The target was a GNAT family acetyltransferase from Sporolactobacillus terrae: MIRSAIPSDILALKDLCTQLGYEEKEAAIKQRLHYILNNPDNGFFVYEAQSGCVCGWAHIFGKHFLEGVYAELGGIVVDHAHRRQGIGRQLLEACEHWAVQHSYSELRVRSGGTREQAHQFYLQLGYENIKWQKVFKRRLT

The starting antibody Fv, with its heavy chain (HC) and light chain (LC) each numbered sequentially: VH: QVQLQESGAGLVKPSETLSLTCGVAGGSMRGYYWSWIRQPPGKGLEWIGEIFNSGNAYYNPSLKSRVTISVDTSKSQFSLKLSSVTAADTAVYYCARDGDPNDLLNGLLYWGQGTLVTVSS VL: DIQMTQSPSILSASVGDRVTITCRASQSISTGVAWYQQKPGKAPTLVIYDSKLLQSGVPSRFSGTESGTEFTLTISSLQPDDFATYYCQQPSPGRWTFGQGTKLEIK

In silico complex, binder last:
Amino acid sequence: MIRSAIPSDILALKDLCTQLGYEEKEAAIKQRLHYILNNPDNGFFVYEAQSGCVCGWAHIFGKHFLEGVYAELGGIVVDHAHRRQGIGRQLLEACEHWAVQHSYSELRVRSGGTREQAHQFYLQLGYENIKWQKVFKRRLT
Amino acid sequence: QVQLQESGAGLVKPSETLSLTCGVAGGSMRGYYWSWIRQPPGKGLEWIGEIFNSGNAYYNPSLKSRVTISVDTSKSQFSLKLSSVTAADTAVYYCARDGDPNDLLNGLLYWGQGTLVTVSS
Amino acid sequence: DIQMTQSPSILSASVGDRVTITCRASQSISTGVAWYQQKPGKAPTLVIYDSKLLQSGVPSRFSGTESGTEFTLTISSLQPDDFATYYCQQPSPGRWTFGQGTKLEIK
């Protein structure tokens, strides 16, 4: 079942990140989740299986710029052993619903330029490919 | 874009072990399942098994006693061993990638070209 | 275990025909099925996923449906490039099962 995340979900969320190769400290994930859960402009959903296992998550948040406002999908992750049960689609739908409930008129998804299948998936769901961008990073410490 | 390529001996003697490696280029192995599928000449597709990058593997029950799949993410490779082969194991063997971490993009999109392995004296 | 039964095993048709290939699951499955096209000497290619969604680059004459445990692949107006063998696949976690295949031949 889809529900909002709670602080006790931390260990499960850390385990899910590890599956993707994100070796984050528990304390860092705890701090980020705390920020997200206490920010009304963020939605963070989990899928809880009948076993009580938290086996997926999704993050949606509002972006507010002077020139425009939209919701953005932060990510979707499903436990590898629970894939192919429709969990990813349920999480995506929960994020779309959240965006509508919070009066966003559009939802944006960022997808890497080499992920052709992902691009076609979103197009078939009615998303429009509106631009591409380069991302530059500078360390500040 | 992800590219897969099977390699290994194309001829294996009866009772020996069939051994294949699939090299993965153009992307990380992490977060995905990696599959082996075979097709005897003139016959349908048969799923052999799959492995997650952590080492968790699942096998077709009809082959389970003879099959081992392994993964080496540091070499971007995964492998198949099928023991005690007979002529019935002659087939084209394919490797493939399955499962997206977001669970939205399911299906075997990326396949290797396939390699024929013949079991013969 | 979920078994996938395809029918027919061989389908003879002409360019321009509408054809339907059926795949039946032995029990309910939680997600849709995938459909693959295979030409001689080549690896299979994904045509439909999640029962109804077309893979990138697949012509719109291909479509899929699901009803209970029954899944179909339909080609609305056959083209020469469509003569191939088609497989369904159920993607249950930890267990993948292909149907036995349908060979679509020119009449």

Every structure and outcome here came from comparing computer predictions, and none was measured.

Round 1 put glutamine in place of HC Tyr32, in CDR-H1. As I read it, this was a large loss for predicted binding. The tyrosine had only grazed target Arg83, yet the variant could not be placed reliably on the target. So slight a contact did not explain the drop, and the starting design remained the parent sequence.

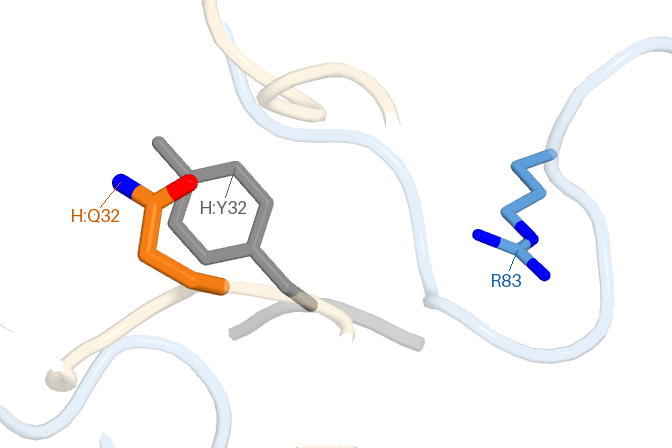
Glutamine (orange) in place of HC Tyr32 (gray), with target Arg83 (blue). Throughout, dashed lines are the polar contacts of just the one model drawn; a bond that most other predictions lack is treated as absent in the text.

Round 2 assessed aspartate in place of HC Leu109 and asparagine in place of LC Asp50. The binder was predicted to perform much like the parent sequence, so neither was kept. HC Asp109 rested against target Gln117 as the leucine had, while LC Asn50 gave up a salt bridge to target Arg89. A hydrogen bond appeared elsewhere and some packing disappeared. The salt bridge seemed dispensable, at least in this combination.

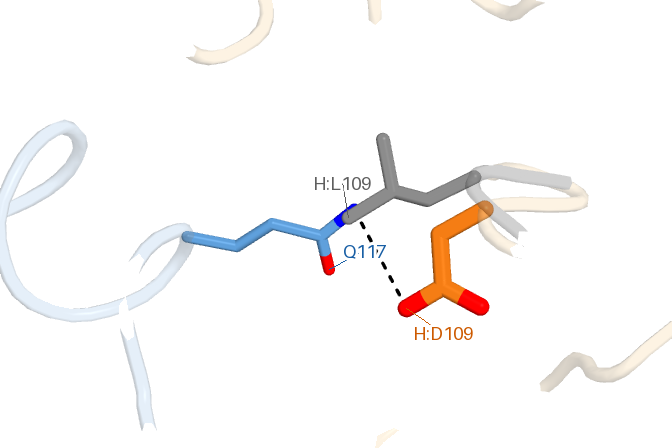
Aspartate in place of HC Leu109, with target Gln117.

Round 3 tried serine in place of HC Asn102, in CDR-H3. The computed verdict was a gain, and serine entered the parent sequence. Both side chains lay against target Ile76, so the contacts offered no clear explanation. A smaller polar group may simply have been easier to fit beside that hydrophobic residue.

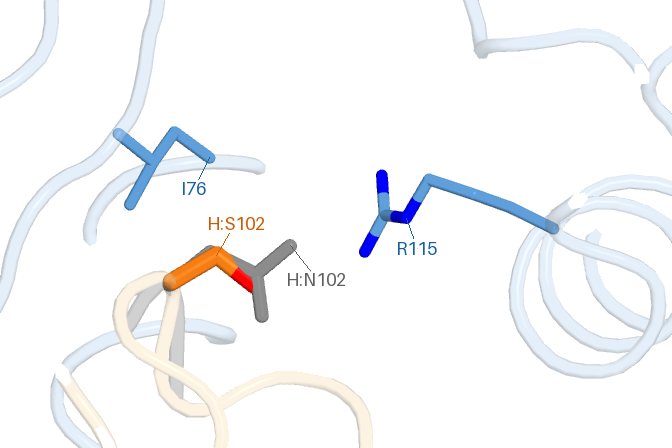
Serine in place of HC Asn102, with target Ile76 and Arg115.

Round 4 combined tryptophan in place of HC Leu104 with arginine in place of HC Leu109. To my eye, the prediction was a large loss for binding. HC Leu104 had nestled among target Gly88, Arg89, Leu92 and Phe121, and HC Leu109 against target Gln117, but the variant had no convincing binding mode. Tryptophan may have been too bulky, though the arginine could also have been responsible.

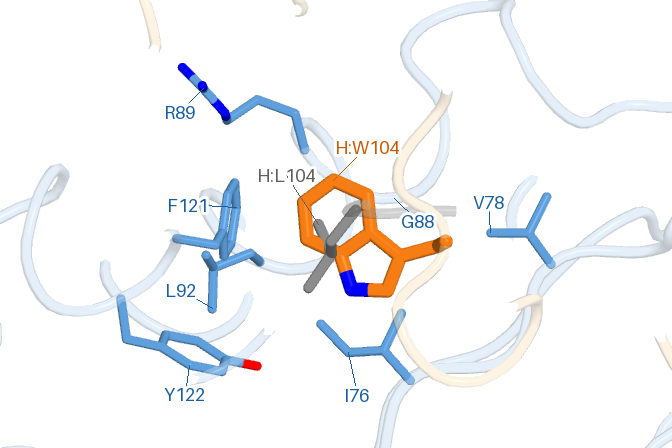
Tryptophan in place of HC Leu104, with target residues including Gly88, Arg89, Leu92 and Phe121.

Round 5 assessed tyrosine in place of HC Asp100, and the modelled binder fell far short of the parent sequence. The aspartate had formed a salt bridge with target Arg115. With a large, neutral ring there, the arrangement of the complex became uncertain, suggesting that the charge pair helped anchor CDR-H3.

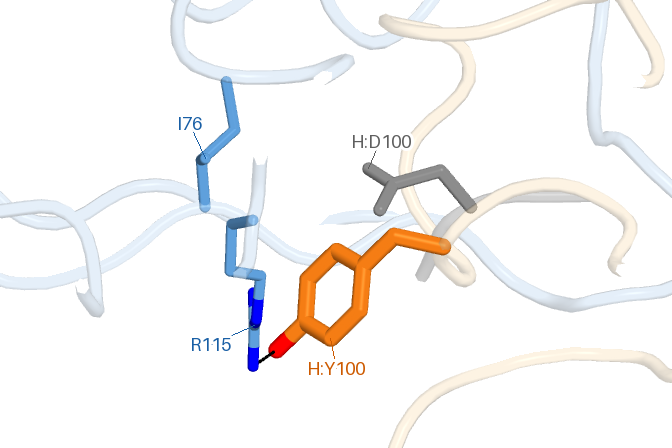
Tyrosine in place of HC Asp100, with target Ile76 and Arg115.

Round 6 paired valine in place of HC Leu104 with tryptophan in place of LC Ser30. The predicted verdict was a large loss. The leucine had been lodged against the target's helices, whereas the serine only brushed target Gln85 and Gly86. No dependable structure emerged, and this round alone could not separate the two changes.

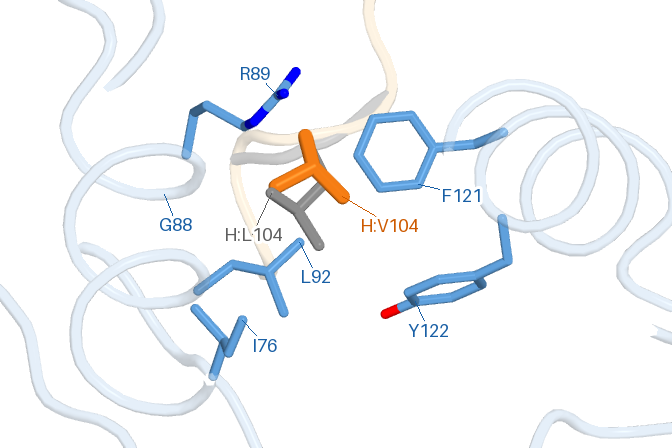
Valine in place of HC Leu104, with target residues including Gly88, Leu92 and Phe121.

Round 7 put valine in place of HC Leu104 on its own. I saw a large loss for predicted binding here too. Valine still touched target Gly88, Arg89 and Phe121 but, being a carbon shorter, no longer reached target Leu92. Hydrophobicity alone was apparently not enough without leucine's reach and shape. This change could by itself have accounted for round 6.

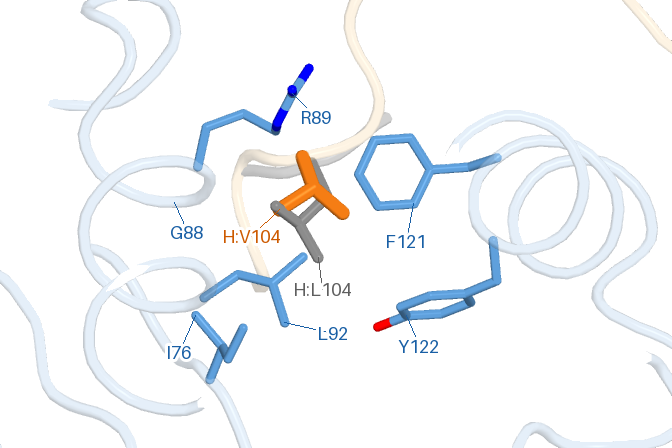
Valine in place of HC Leu104, with target Ile76, Gly88, Arg89, Leu92, Phe121 and Tyr122.

Round 8 assessed glutamine in place of HC Leu105, and the binder was predicted to underperform the parent sequence. Glutamine kept the contacts with target Gln117 and Phe121 but lost the one with target Ala118. A polar amide was probably a poorer partner than leucine for that alanine's methyl group.

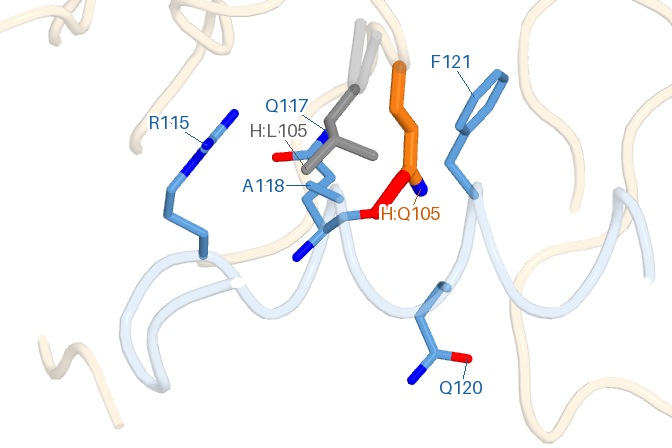
Glutamine in place of HC Leu105, with target residues including Gln117, Ala118 and Phe121.

Round 9 tried threonine in place of HC Asp103 and serine in place of LC Thr31. The computed verdict was a large loss. HC Asp103 had hydrogen-bonded to the backbone of target Arg84, Ile87 and Gly88, while LC Thr31 had leaned on target Arg84 and Gln85. The variant's position was too uncertain to read new contacts. A carboxylate can accept hydrogen bonds from several backbone amides at once, which threonine would struggle to match, but neither change was tested alone.

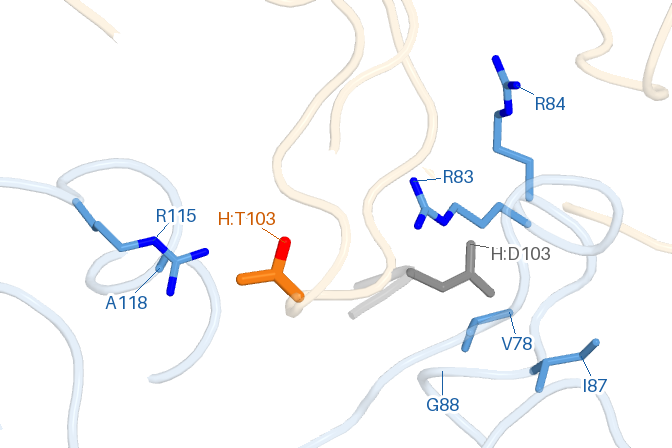
Threonine in place of HC Asp103, laid onto the earlier design's pose, with target residues including Arg84, Ile87 and Gly88.

Round 10 put proline in place of LC Ser30, in CDR-L1. As I saw it, this was a non-event for predicted binding, and serine stayed. Proline settled against target Gln85, which serine had only skimmed, but LC Thr31 lost its own contact with that residue. One contact seemed to have been traded for another.

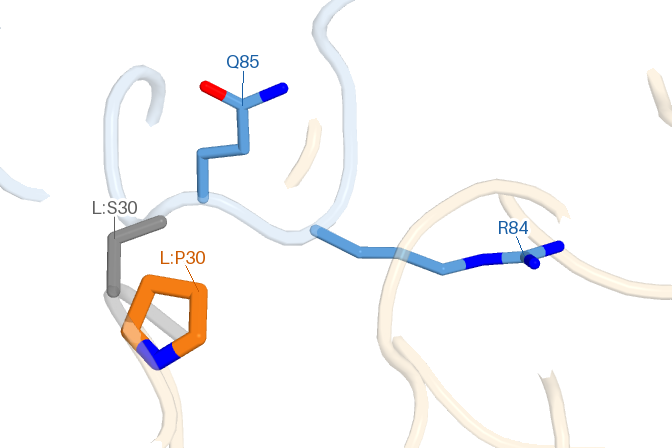
Proline in place of LC Ser30, with target Arg84 and Gln85.

Round 11 assessed lysine in place of HC Asp100 together with tyrosine in place of LC Leu54. In the prediction, the binder trailed the parent sequence badly. The aspartate had paired with target Arg115, and the leucine's backbone had hydrogen-bonded to target Gln124. The variant gave no trustworthy complex. Losing the negative charge beside the arginine was a plausible cause, as in round 5, although the LC change may have contributed.

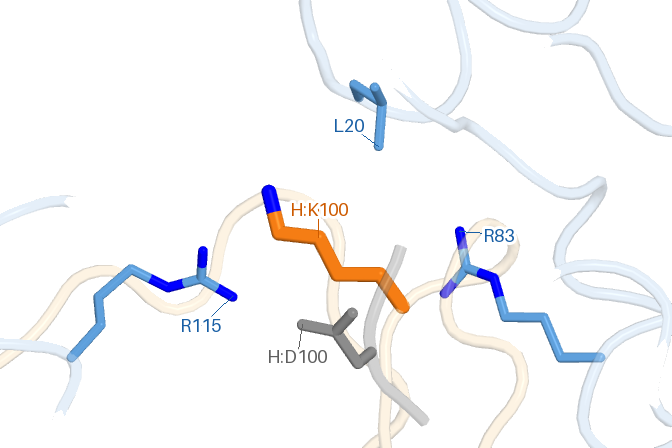
Lysine in place of HC Asp100, laid onto the earlier design's pose, with target Leu20, Arg83 and Arg115.

Round 12 combined glutamine in place of HC Tyr32 with lysine in place of HC Ser102. The predicted verdict was a large loss. The tyrosine had lightly touched target Arg83 and the serine had sat against target Ile76, but their replacements could not be located with confidence. Since the glutamine alone had been very costly in round 1, this said little about lysine.

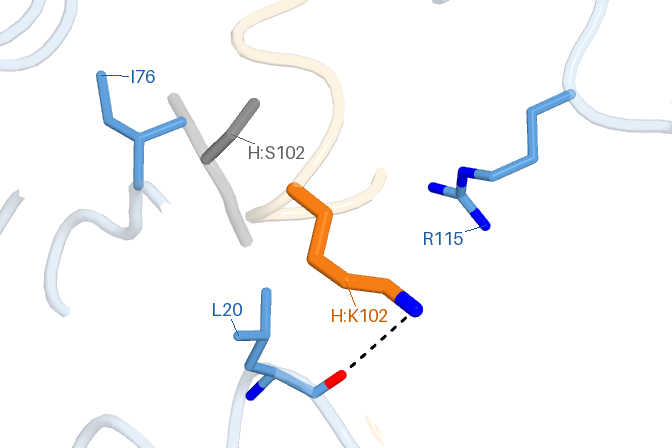
Lysine in place of HC Ser102, with target Leu20, Ile76 and Arg115.

Round 13 put isoleucine in place of HC Ser54 and alanine in place of HC Pro101. I read the pair as a gain for predicted binding, and both joined the parent sequence. Isoleucine just reached target Gly21, where serine had made no lasting contact. Alanine preserved proline's packing against target Leu20 and its backbone hydrogen bond with target Val78.

The antibody also shifted. HC Tyr32 gained a hydrogen bond to target Arg115 and HC Glu50 gained one to target His80, while HC Gly31 and Tyr33 lost theirs to target Arg83 and His80, respectively. The benefit may have come from this reseating, but neither change could claim it alone.

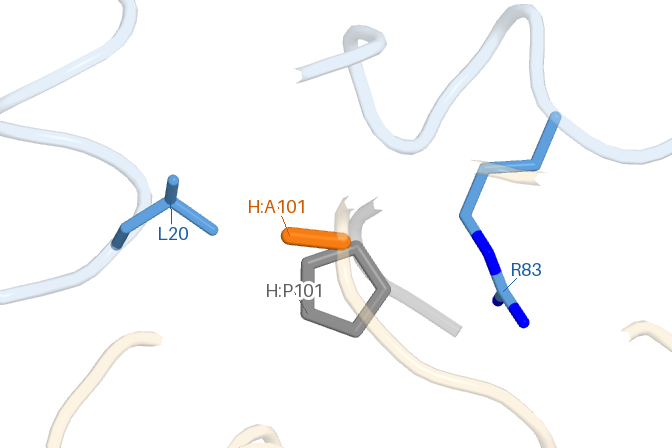
Alanine in place of HC Pro101, with target Leu20 and Arg83.

Round 14 assessed arginine in place of HC Tyr33 and methionine in place of LC Gln89. The modelled binder did worse than the parent sequence. The tyrosine had lain against target His80 and Arg83. In a shifted complex, the new arginine hydrogen-bonded to the backbone of target His80 but brought its positive charge close to target Arg84. Methionine, meanwhile, lost glutamine's hydrogen bond to that same target arginine. Either effect could have hurt.

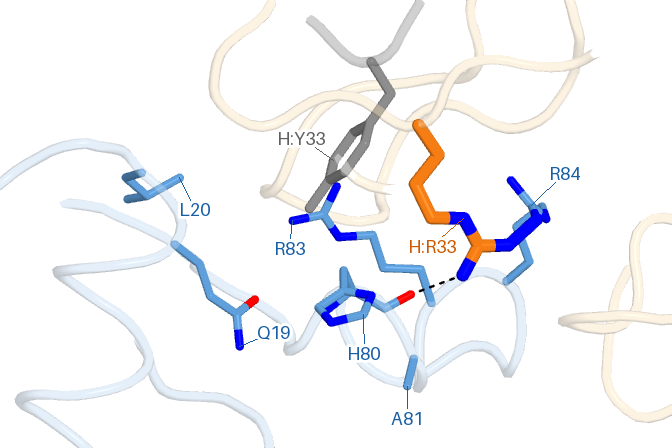
Arginine in place of HC Tyr33, with target residues including His80, Arg83 and Arg84.

Round 15 tried glutamate in place of HC Ala101 and phenylalanine in place of HC Leu108. The computed verdict was a large loss. Glutamate kept alanine's contacts and added target Val77, while phenylalanine lost leucine's faint touch on target Arg84. Elsewhere, hydrogen bonds to target Arg115 and Arg84 disappeared, despite some new packing. Holding a charge against hydrophobic target Leu20 and Val77 may have been costly, though the pairing left the cause open.

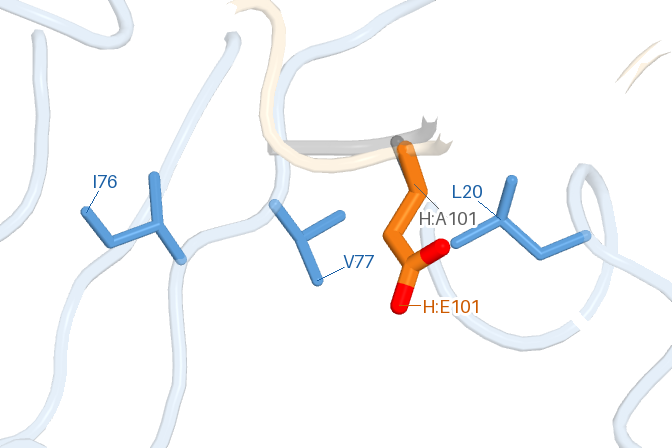
Glutamate in place of HC Ala101, with target Leu20, Ile76 and Val77.

Round 16 put serine in place of LC Pro93, in CDR-L3. By my reading, it was a loss for predicted binding. Proline had only brushed target Ala81, and serine was just as loosely engaged with target Arg84. Some contacts formed elsewhere, but LC Gln89 lost its hydrogen bond to target Arg84 and LC Trp96 came away from target Arg83. The effect was probably indirect, perhaps through a more flexible loop.

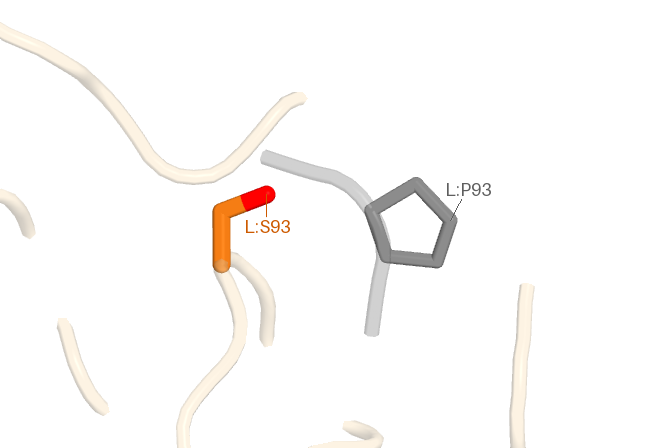
Serine in place of LC Pro93, with the old binder laid onto the new pose and no target residue near enough to draw.

Round 17 assessed phenylalanine in place of LC Leu53 along with serine in place of LC Pro93. The binder was predicted to outperform the parent sequence, and both changes were kept. Leucine had only skimmed target Arg89 and Phe121, whereas phenylalanine pressed against the arginine, a favorable partner for an aromatic ring. LC Ser93 grazed target Ala81 as proline had, and LC Leu54 lost its backbone hydrogen bond to target Gln124. Because serine alone had done worse, the improvement pointed to phenylalanine, at least in this pairing.

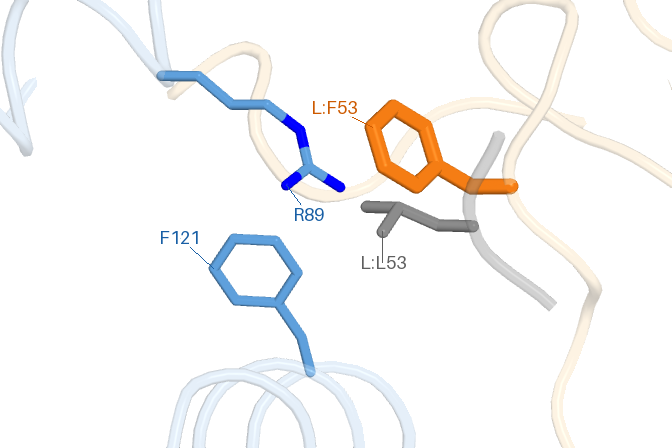
Phenylalanine in place of LC Leu53, with target Arg89 and Phe121.

That design was the best overall, and its predicted binding was far better than that of the start. It carried HC Ile54, Ala101 and Ser102, with LC Phe53 and Ser93.

The final sequence: VH: QVQLQESGAGLVKPSETLSLTCGVAGGSMRGYYWSWIRQPPGKGLEWIGEIFNIGNAYYNPSLKSRVTISVDTSKSQFSLKLSSVTAADTAVYYCARDGDASDLLNGLLYWGQGTLVTVSS VL: DIQMTQSPSILSASVGDRVTITCRASQSISTGVAWYQQKPGKAPTLVIYDSKFLQSGVPSRFSGTESGTEFTLTISSLQPDDFATYYCQQPSSGRWTFGQGTKLEIK

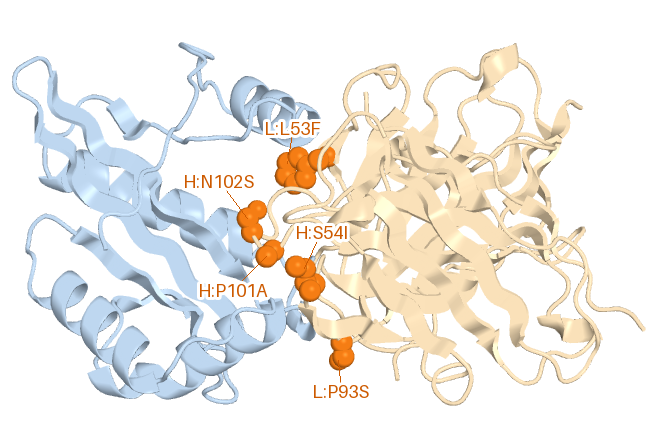
The whole final complex, with the target in pale blue, the binder in pale orange and the side chains that differ from the start as orange spheres.

Against this target, the predictions favored an interface built around CDR-H3. They preferred aspartate at HC 100 to pair with target Arg115 and, on less direct evidence, aspartate at HC 103 to hold the target backbone around Arg84 to Gly88. Leucine suited HC 104 and 105, where it reached the hydrophobic surface of target Leu92, Ala118 and Phe121. Small residues did well at HC 101 and 102, beside target Leu20 and Ile76, although only the serine's benefit was isolated.

Around that core, the favored design kept tyrosines at HC 32 and 33, offered acidic or polar partners to target Arg83 and Arg84 through HC Glu50, HC Asp98 and LC Gln89, and set an aromatic ring at LC 53 against target Arg89. The predictions argued most directly against shortening HC Leu104, making HC Leu105 polar, replacing HC Asp100, or putting glutamine at HC 32, and serine at LC 93 was unhelpful alone. Paired changes also cast suspicion on extra bulk at HC 104, a charge at HC 101, and positive side chains near the target's arginines.